# Mutating a minibinder against a ribonuclease HI family protein

The target is a ribonuclease HI family protein from Undibacterium.

Target sequence: MKNKSALPDADWHAAFDGSCSPNPGRCRIAGVLRHLPTGESFQWARNAGEGDSSDAEYQALIALLREMERHYQAGQSVRIQGDSQVVIQDVLGTASRPAAVLAAYREEAQAILSRFPHWQLRWVPRHRNQEADQLLRQPA

Starting binder sequence: RFRVEAEEEYEEEFRKAYEEFRERYGGDEFSEDMSDEEALAFFNFLLDEYAEDIDFDFELDKD

The predicted pose of the binder on its target:
């Protein structure tokens, strides 16, 4: 198995994760942003208020997108991953019935994404999102 | 363009799942050129039926 060598080329690799414990309840978000050519890496984890898992995951995505804006240079590509089917299908416009309660998140995330000419957004199962997941589980 | 891919060690299970999907839903041959609609439908099928059994991912590539 060569999971790392099988990843498509990108200048930046990014992962997000969010959770609430209980759900709904207190939420935390985390992210990782890595520049593949240099190995430079940025990581964060923080409280994200009250909500359900979709609130946390979307806030995690938006936090990641805003961090990417701080580092993005024209012409660079970014590959973003997360383990939330709901959020990823919603932001991609592929949800069969878009939830009205997610509309503000969707609009913000899509607006930021529109500023990146080259991006990939991938859903992965939780066991392939462990770097972001482990940051969530660490104490503040 | 949407893509669904499995980890290498799950290629046989993934192919069998796709054959089951095709029989149930009447799609075309599996290929890299799967339509976006078919890829999304297959992704949802895998999530419903094989999420615990096959290691796969789903991606939109916006170039």

All structures here are computer models, and every effect on binding is predicted from them rather than measured.

Step 1. In the binder, aspartate 55 is mutated to glutamate and aspartate 57 to asparagine. The pair is predicted to be strongly deleterious. Both loop aspartates form salt bridges with target Arg128 in the starting design, whereas the variant cannot be placed reliably on the target. Lengthening one acid and neutralizing the other may upset this charge pairing. The starting design remains the parent sequence, the best so far and the basis for further mutation.

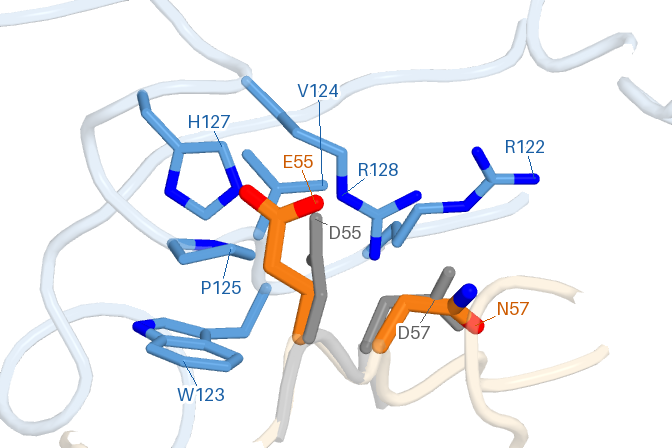
Aspartate 55 to glutamate and aspartate 57 to asparagine, overlaid on the parent pose near target His127 and Arg128, with old side chains gray, new ones orange and target residues blue. In every panel, a dashed line is a polar contact in that particular model; only those that persist from model to model count as bonds in the text.

Step 2. Glutamate 7 to valine, phenylalanine 56 to histidine and aspartate 57 to tyrosine are together predicted to be strongly deleterious. In the parent's loops, Glu7 and Asp57 pair with target Arg128, and Phe56 rests against target Trp123. No dependable binding mode emerges, perhaps because two acids and a nonpolar ring are lost at once. The parent sequence is unchanged.

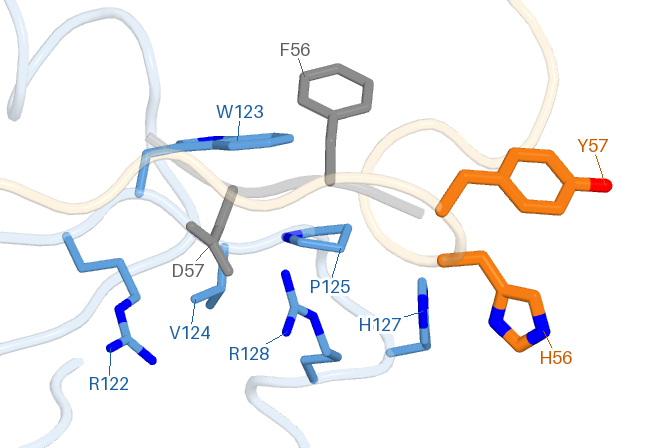
Phenylalanine 56 to histidine and aspartate 57 to tyrosine, overlaid on the parent pose near target Arg122, Trp123 and Arg128.

Step 3. Mutating isoleucine 54 to glutamate and phenylalanine 58 to methionine is predicted to be beneficial. Loop position 54, previously without a steady partner, gains a backbone hydrogen bond to target His127. In the second strand, Met58 keeps the main-chain pairing with target Trp123 and also packs against it. The binder shifts, moving its Phe2 from target Thr94 to Trp119 and its Glu7 salt bridge from target Arg128 to Arg122. Neither mutation can be credited alone, and both enter the parent sequence.

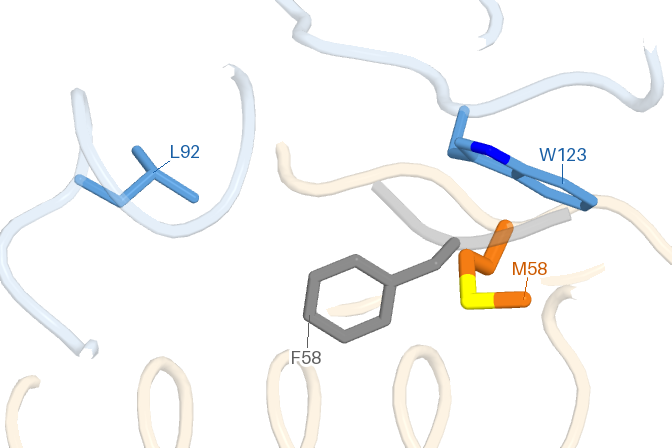
Phenylalanine 58 to methionine, beside target Leu92 and Trp123.

Step 4. Tyrosine 10 to leucine, leucine 47 to phenylalanine and phenylalanine 56 to tyrosine are predicted to be strongly deleterious, and are discarded. Loop residues 10 and 56 only graze the target, but Leu47, in the second helix, nestles against target Gln85, Gln89 and Trp123. A bulkier ring may not fit there, which could explain why the variant has no trustworthy placement.

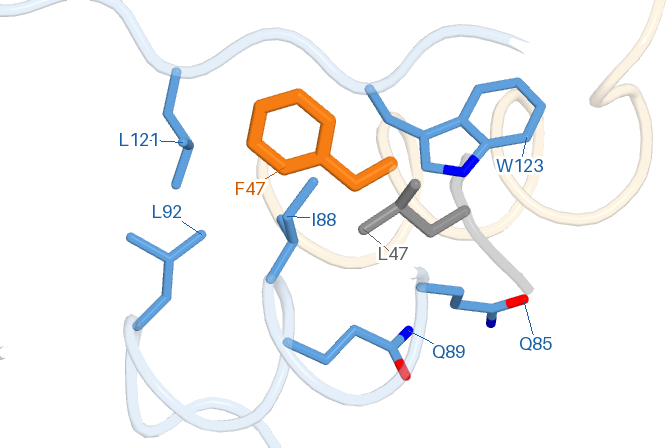
Leucine 47 to phenylalanine, overlaid on the parent pose near target Gln85, Gln89 and Trp123.

Step 5. This step combines alanine 51 to leucine, glutamate 59 to tryptophan and aspartate 61 to glutamate. It is predicted to be beneficial. The larger loop residue Leu51 reaches target Gln85 as well as Trp123. In the second strand, Trp59 gives up salt bridges to target Arg79 and Arg122 but still lies against target Gln120 and Arg122, while Glu61 adds a hydrogen bond to that glutamine. The binder shifts again, and its Leu60 meets target Trp119. Added packing and hydrogen bonding may outweigh the lost charge pairs. All three mutations are carried forward.

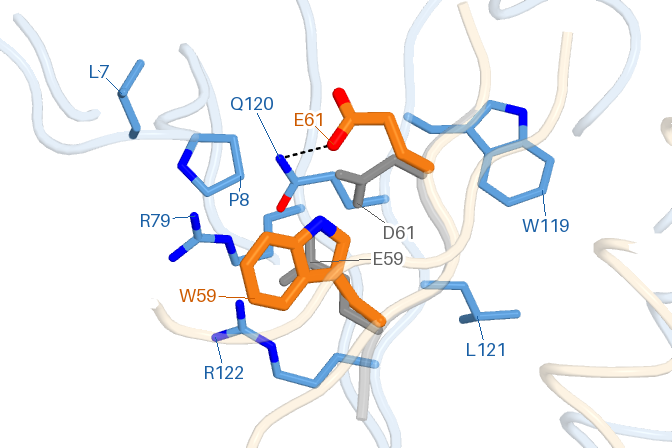
Glutamate 59 to tryptophan and aspartate 61 to glutamate, with target Arg79, Gln120 and Arg122.

Step 6. Phenylalanine 43 to methionine with glutamate 54 to leucine is predicted to be strongly deleterious. In the parent, Phe43 of the second helix touches target Leu92, while Glu54 lies on target Pro125 and makes a backbone hydrogen bond to target Arg128. The variant's position is uncertain, and either the lost ring or the lost charge could be responsible. Neither mutation is kept.

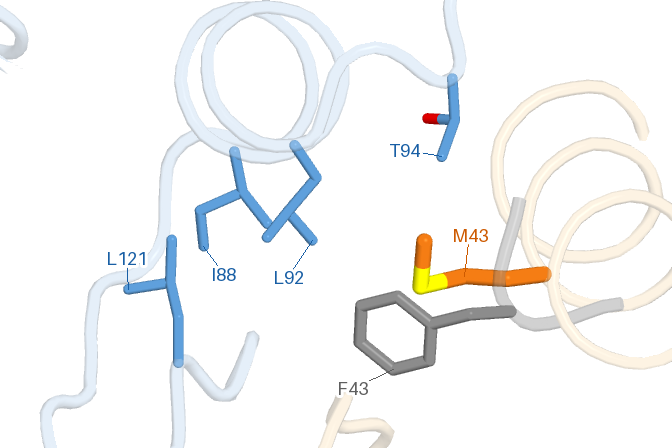
Phenylalanine 43 to methionine, near target Ile88 and Leu92.

Step 7. Glutamate 5 is mutated to tyrosine, methionine 58 to phenylalanine and tryptophan 59 to glutamate. The set is predicted to be strongly deleterious and is dropped. No convincing complex is obtained. In the parent, Glu5 of the first strand has no steady contact and Met58 only brushes target Arg122, so suspicion falls on removing Trp59 from target Gln120 and Arg122, although earlier designs tolerate glutamate there.

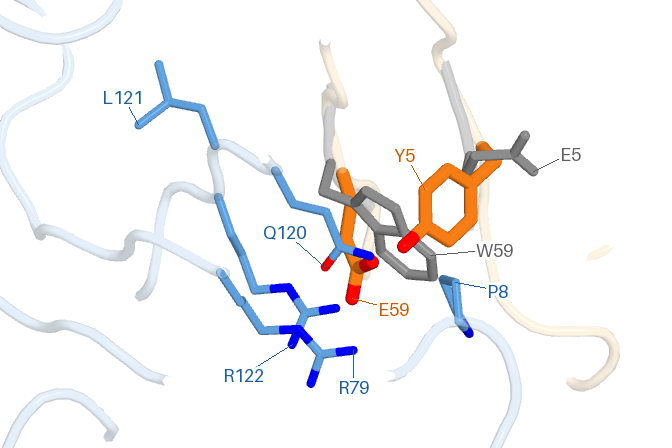
Tryptophan 59 to glutamate and glutamate 5 to tyrosine, overlaid on the parent pose near target Arg79, Gln120 and Arg122.

Step 8. Together, aspartate 48 to alanine and lysine 62 to serine are predicted to be strongly deleterious. The parent's Asp48, in the second helix, hydrogen-bonds to target Gln85 and Gln89. Its strand residue Lys62 bonds to the backbones of target Pro117 and Trp119 and lies against that tryptophan. Alanine has no polar side chain and serine has little reach, which may be why the variant finds no clear seat. The parent sequence stands.

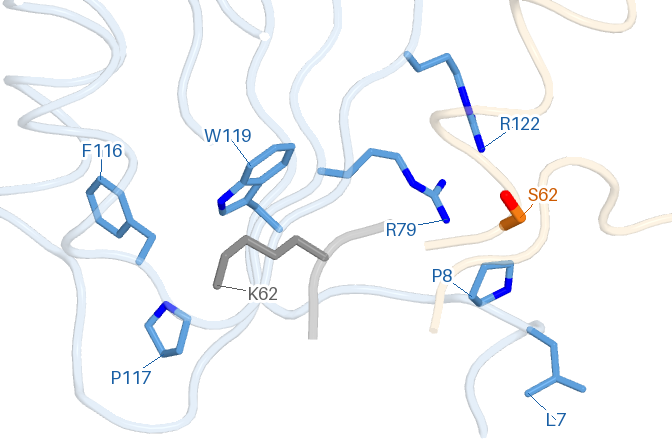
Lysine 62 to serine, overlaid on the parent pose near target Pro117 and Trp119.

Step 9. Phenylalanine 14 to leucine, glutamate 38 to glutamine and aspartate 48 to asparagine are predicted to be beneficial, and all join the parent sequence. Helical positions 14 and 38 make no steady target contact before or after. Binder Asn48 keeps the hydrogen bonds to target Gln85 and Gln89, suggesting that these neutral amides need a polar partner but not a charged one. Binder Leu60 slips off target Trp119. The contacts do not explain the gain.

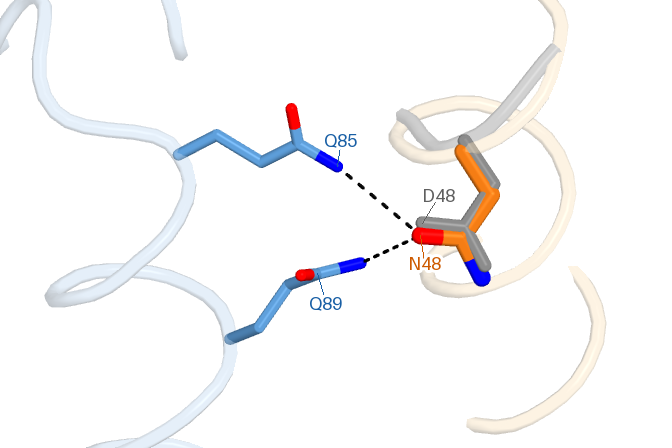
Aspartate 48 to asparagine, with target Gln85 and Gln89.

Step 10. Glutamate 20 to lysine, paired with methionine 58 to phenylalanine, is predicted to be beneficial. Position 20, in the first helix, has no steady contact in either form, and both residues at 58 merely skim target Arg122. Binder Leu60 regains target Trp119 while binder Glu54 loses packing against target His127, leaving the cause unclear. Both mutations are adopted, and Phe58 alone now seems an unlikely explanation for step 7.

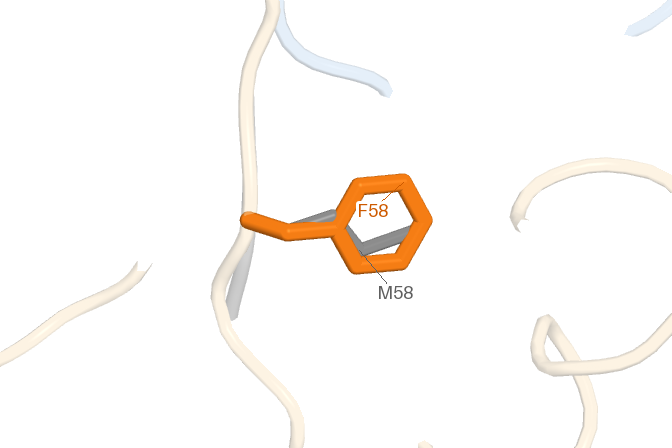
Methionine 58 to phenylalanine, with no target residue near enough to draw.

Step 11. Changing alanine 6 to tryptophan and leucine 47 to glutamine is predicted to be strongly deleterious. Trp6, in the first strand, finds new contacts with target Lys2 and Asn3, and Gln47 adds a hydrogen bond to the backbone of target Gln85. However, binder Asn48 loses its bonds to target Gln85 and Gln89, and binder Leu51 leaves target Gln85. The new contacts apparently fail to compensate for disturbing this patch, so the parent sequence is retained.

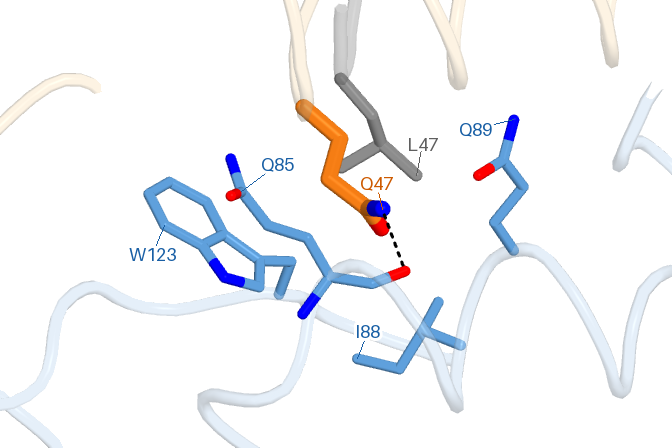
Leucine 47 to glutamine, among target Gln85, Ile88, Gln89 and Trp123.

Step 12. The mutations are phenylalanine 2 to tyrosine, glutamate 8 to methionine and phenylalanine 58 to isoleucine. They are predicted to be strongly deleterious and are set aside. In the parent, Phe2 of the first strand packs against target Trp119, whereas positions 8 and 58 hardly reach the target. An added hydroxyl might disturb that packing, or isoleucine might alter the binder's own fold, but without a reliable model of the complex both ideas are tentative.

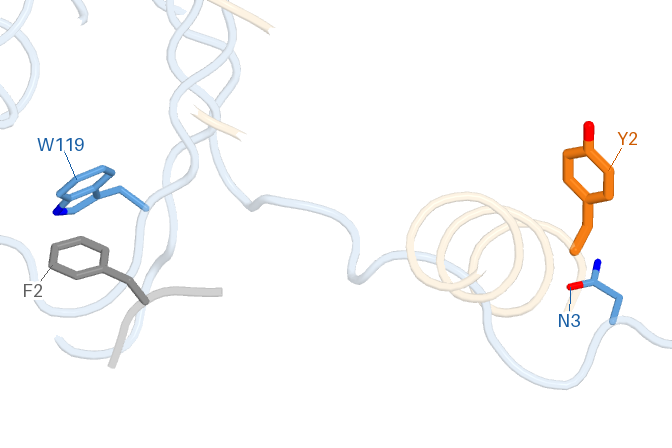
Phenylalanine 2 to tyrosine, overlaid on the parent pose near target Asn3 and Trp119.

Step 13. Glutamate 8 to lysine and glutamate 54 to aspartate are jointly predicted to be strongly deleterious. The variant has no well-defined binding mode. Aspartate preserves the charge at 54 but may be too short to rest on target Pro125, while lysine puts a positive charge in a loop that grazes target Lys2. Neither is carried forward.

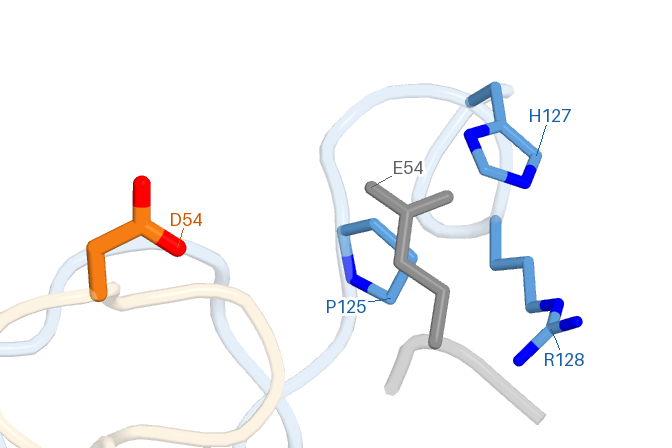
Glutamate 54 to aspartate, overlaid on the parent pose near target Pro125, His127 and Arg128.

Step 14. When asparagine 48 is mutated to glycine and tryptophan 59 to histidine, the effect is predicted to be strongly deleterious. Binder Gly48 loses the hydrogen bonds to target Gln85 and Gln89, and glycine also tends to destabilize helices. Binder His59 still touches target Gln120 and Arg122, though with a smaller ring. Either change could contribute, and both are rejected.

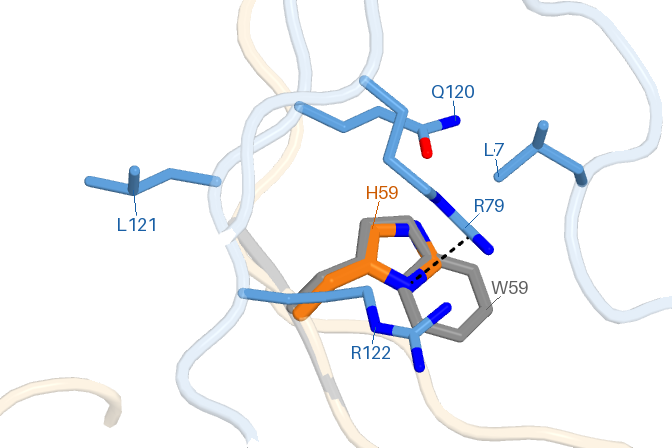
Tryptophan 59 to histidine, beside target Gln120 and Arg122.

Step 15. Leucine 60 to phenylalanine, glutamate 61 to phenylalanine and lysine 62 to aspartate are predicted to be strongly deleterious. This stretch of the parent's second strand pairs with the backbones of target Leu121 and Trp119, with Leu60 packed against target Leu92 and Trp119 and Glu61 bonded to target Gln120. The variant cannot be positioned with confidence, possibly because the new side chains disrupt the strand pairing. The parent sequence stays.

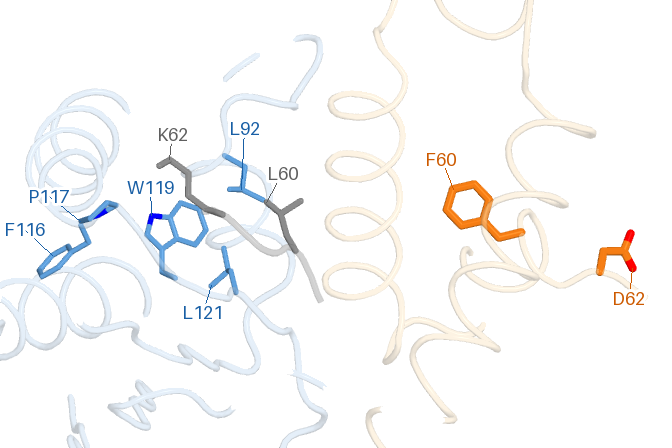
Leucine 60 to phenylalanine and lysine 62 to aspartate, overlaid on the parent pose near target Leu92, Pro117 and Trp119.

Step 16. Phenylalanine 43 is changed to leucine, aspartate 55 to glutamate and glutamate 61 to aspartate. The combination is predicted to be strongly deleterious and is not kept. The parent residues respectively contact target Leu92, pair with target Arg128 and hydrogen-bond to target Gln120. Every charge is conserved, yet no reliable complex results, suggesting that length or shape matters at one or more of these positions.

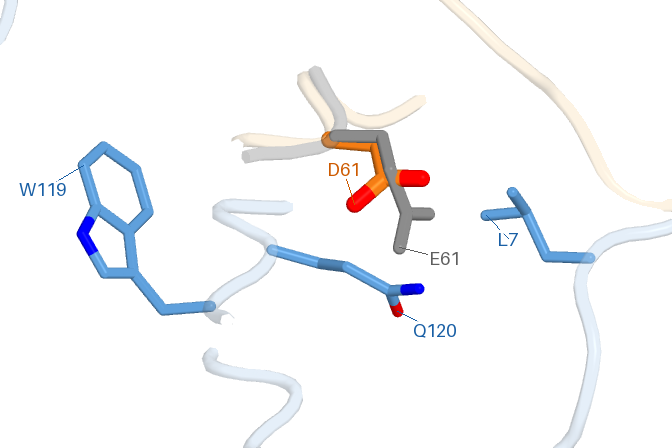
Glutamate 61 to aspartate, near target Trp119 and Gln120.

Step 17. Asparagine 44 to lysine with glutamate 54 to lysine is predicted to be strongly deleterious. In the second helix, Asn44 bridges target Gln89 and Thr94, whereas Lys44 leaves the glutamine and bonds to target Ser96 and the Thr94 backbone. Binder Lys54 loses steady contact, perhaps repelled by target Arg128, and binder Asn48 and Leu51 both release target Gln85. The variant is discarded.

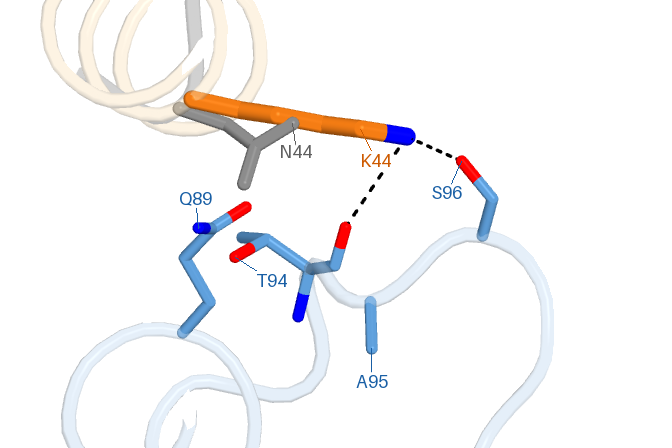
Asparagine 44 to lysine, with target Gln89, Thr94 and Ser96.

Step 18. Mutating glutamate 54 to proline and lysine 62 to glutamate is predicted to be strongly deleterious. Binder Pro54 keeps the backbone bond to target Arg128 but no longer rests on target Pro125. Binder Glu62 keeps its contacts with target Trp119 but loses the bond to the target Pro117 backbone, plausibly because a carboxylate cannot donate a hydrogen bond. These modest losses may explain only part of the effect. The parent sequence is unchanged.

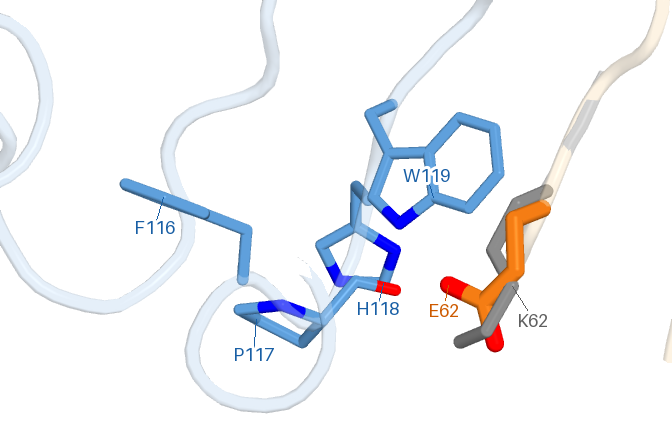
Lysine 62 to glutamate, beside target Pro117 and Trp119.

Step 19. Asparagine 44 to histidine, glutamate 54 to methionine and aspartate 63 to tyrosine are predicted to be strongly deleterious, and are not adopted. Binder His44 touches target Gln89 but loses the hydrogen bonds to it and to target Thr94. Binder Met54 has no steady contact, and position 63 stays marginal. A new salt bridge from binder Asp57 to target Arg128 apparently cannot offset the losses.

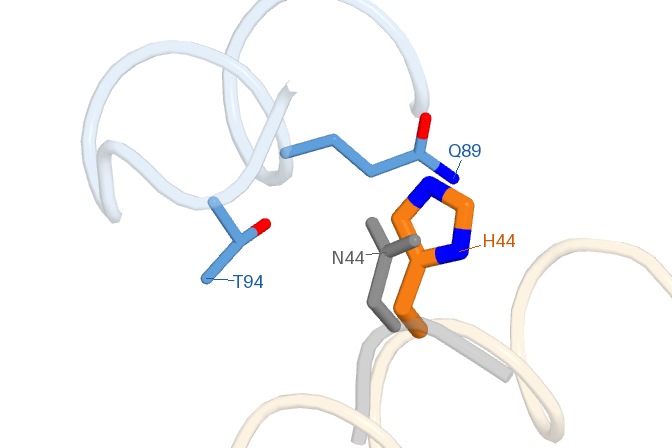
Asparagine 44 to histidine, with target Gln89 and Thr94.

The best design is the parent sequence established in step 10. It is predicted to be far better than the start, and its interface is modelled with confidence. It carries Leu14, Lys20, Gln38, Asn48, Leu51, Glu54, Trp59 and Glu61, with position 58 back at its original phenylalanine.

Final binder sequence: RFRVEAEEEYEEELRKAYEKFRERYGGDEFSEDMSDEQALAFFNFLLNEYLEDEDFDFWLEKD

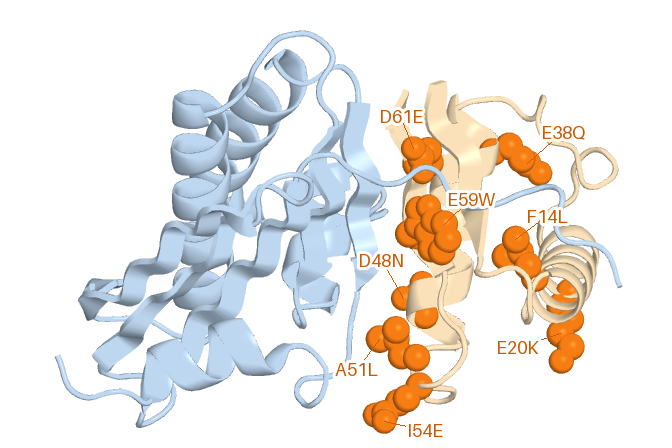
The final complex, with the target pale blue, the binder pale orange and side chains that differ from the start shown as orange spheres.

For this target, the predictions favor a binder strand that pairs with the backbones of target Trp119 and Leu121. Along it, they favor a broad ring at 59 over target Gln120 and Arg122, leucine at 60, glutamate at 61 to reach target Gln120, and a long hydrogen-bond donor such as lysine at 62. Binder Phe2 adds packing against target Trp119.

Around the binder's second helix, they favor nonpolar Leu40 and Phe43 against target Leu92, leucines at 47 and 51 against target Gln85 and Trp123, and short amides at 44 and 48 for target Gln85, Gln89 and Thr94. In the following loop, they favor glutamate at 54 against target Pro125, and aspartates at 55 and 57 opposite target Arg128 and Arg122.

Because every step changes several residues, each individual preference is an inference. Taken together, the predictions argue against replacing or resizing the loop acids, putting an aromatic or polar residue at 47, shrinking the ring at 59, or giving up the hydrogen bonds made by Asn44, Asn48 and Lys62 of the binder.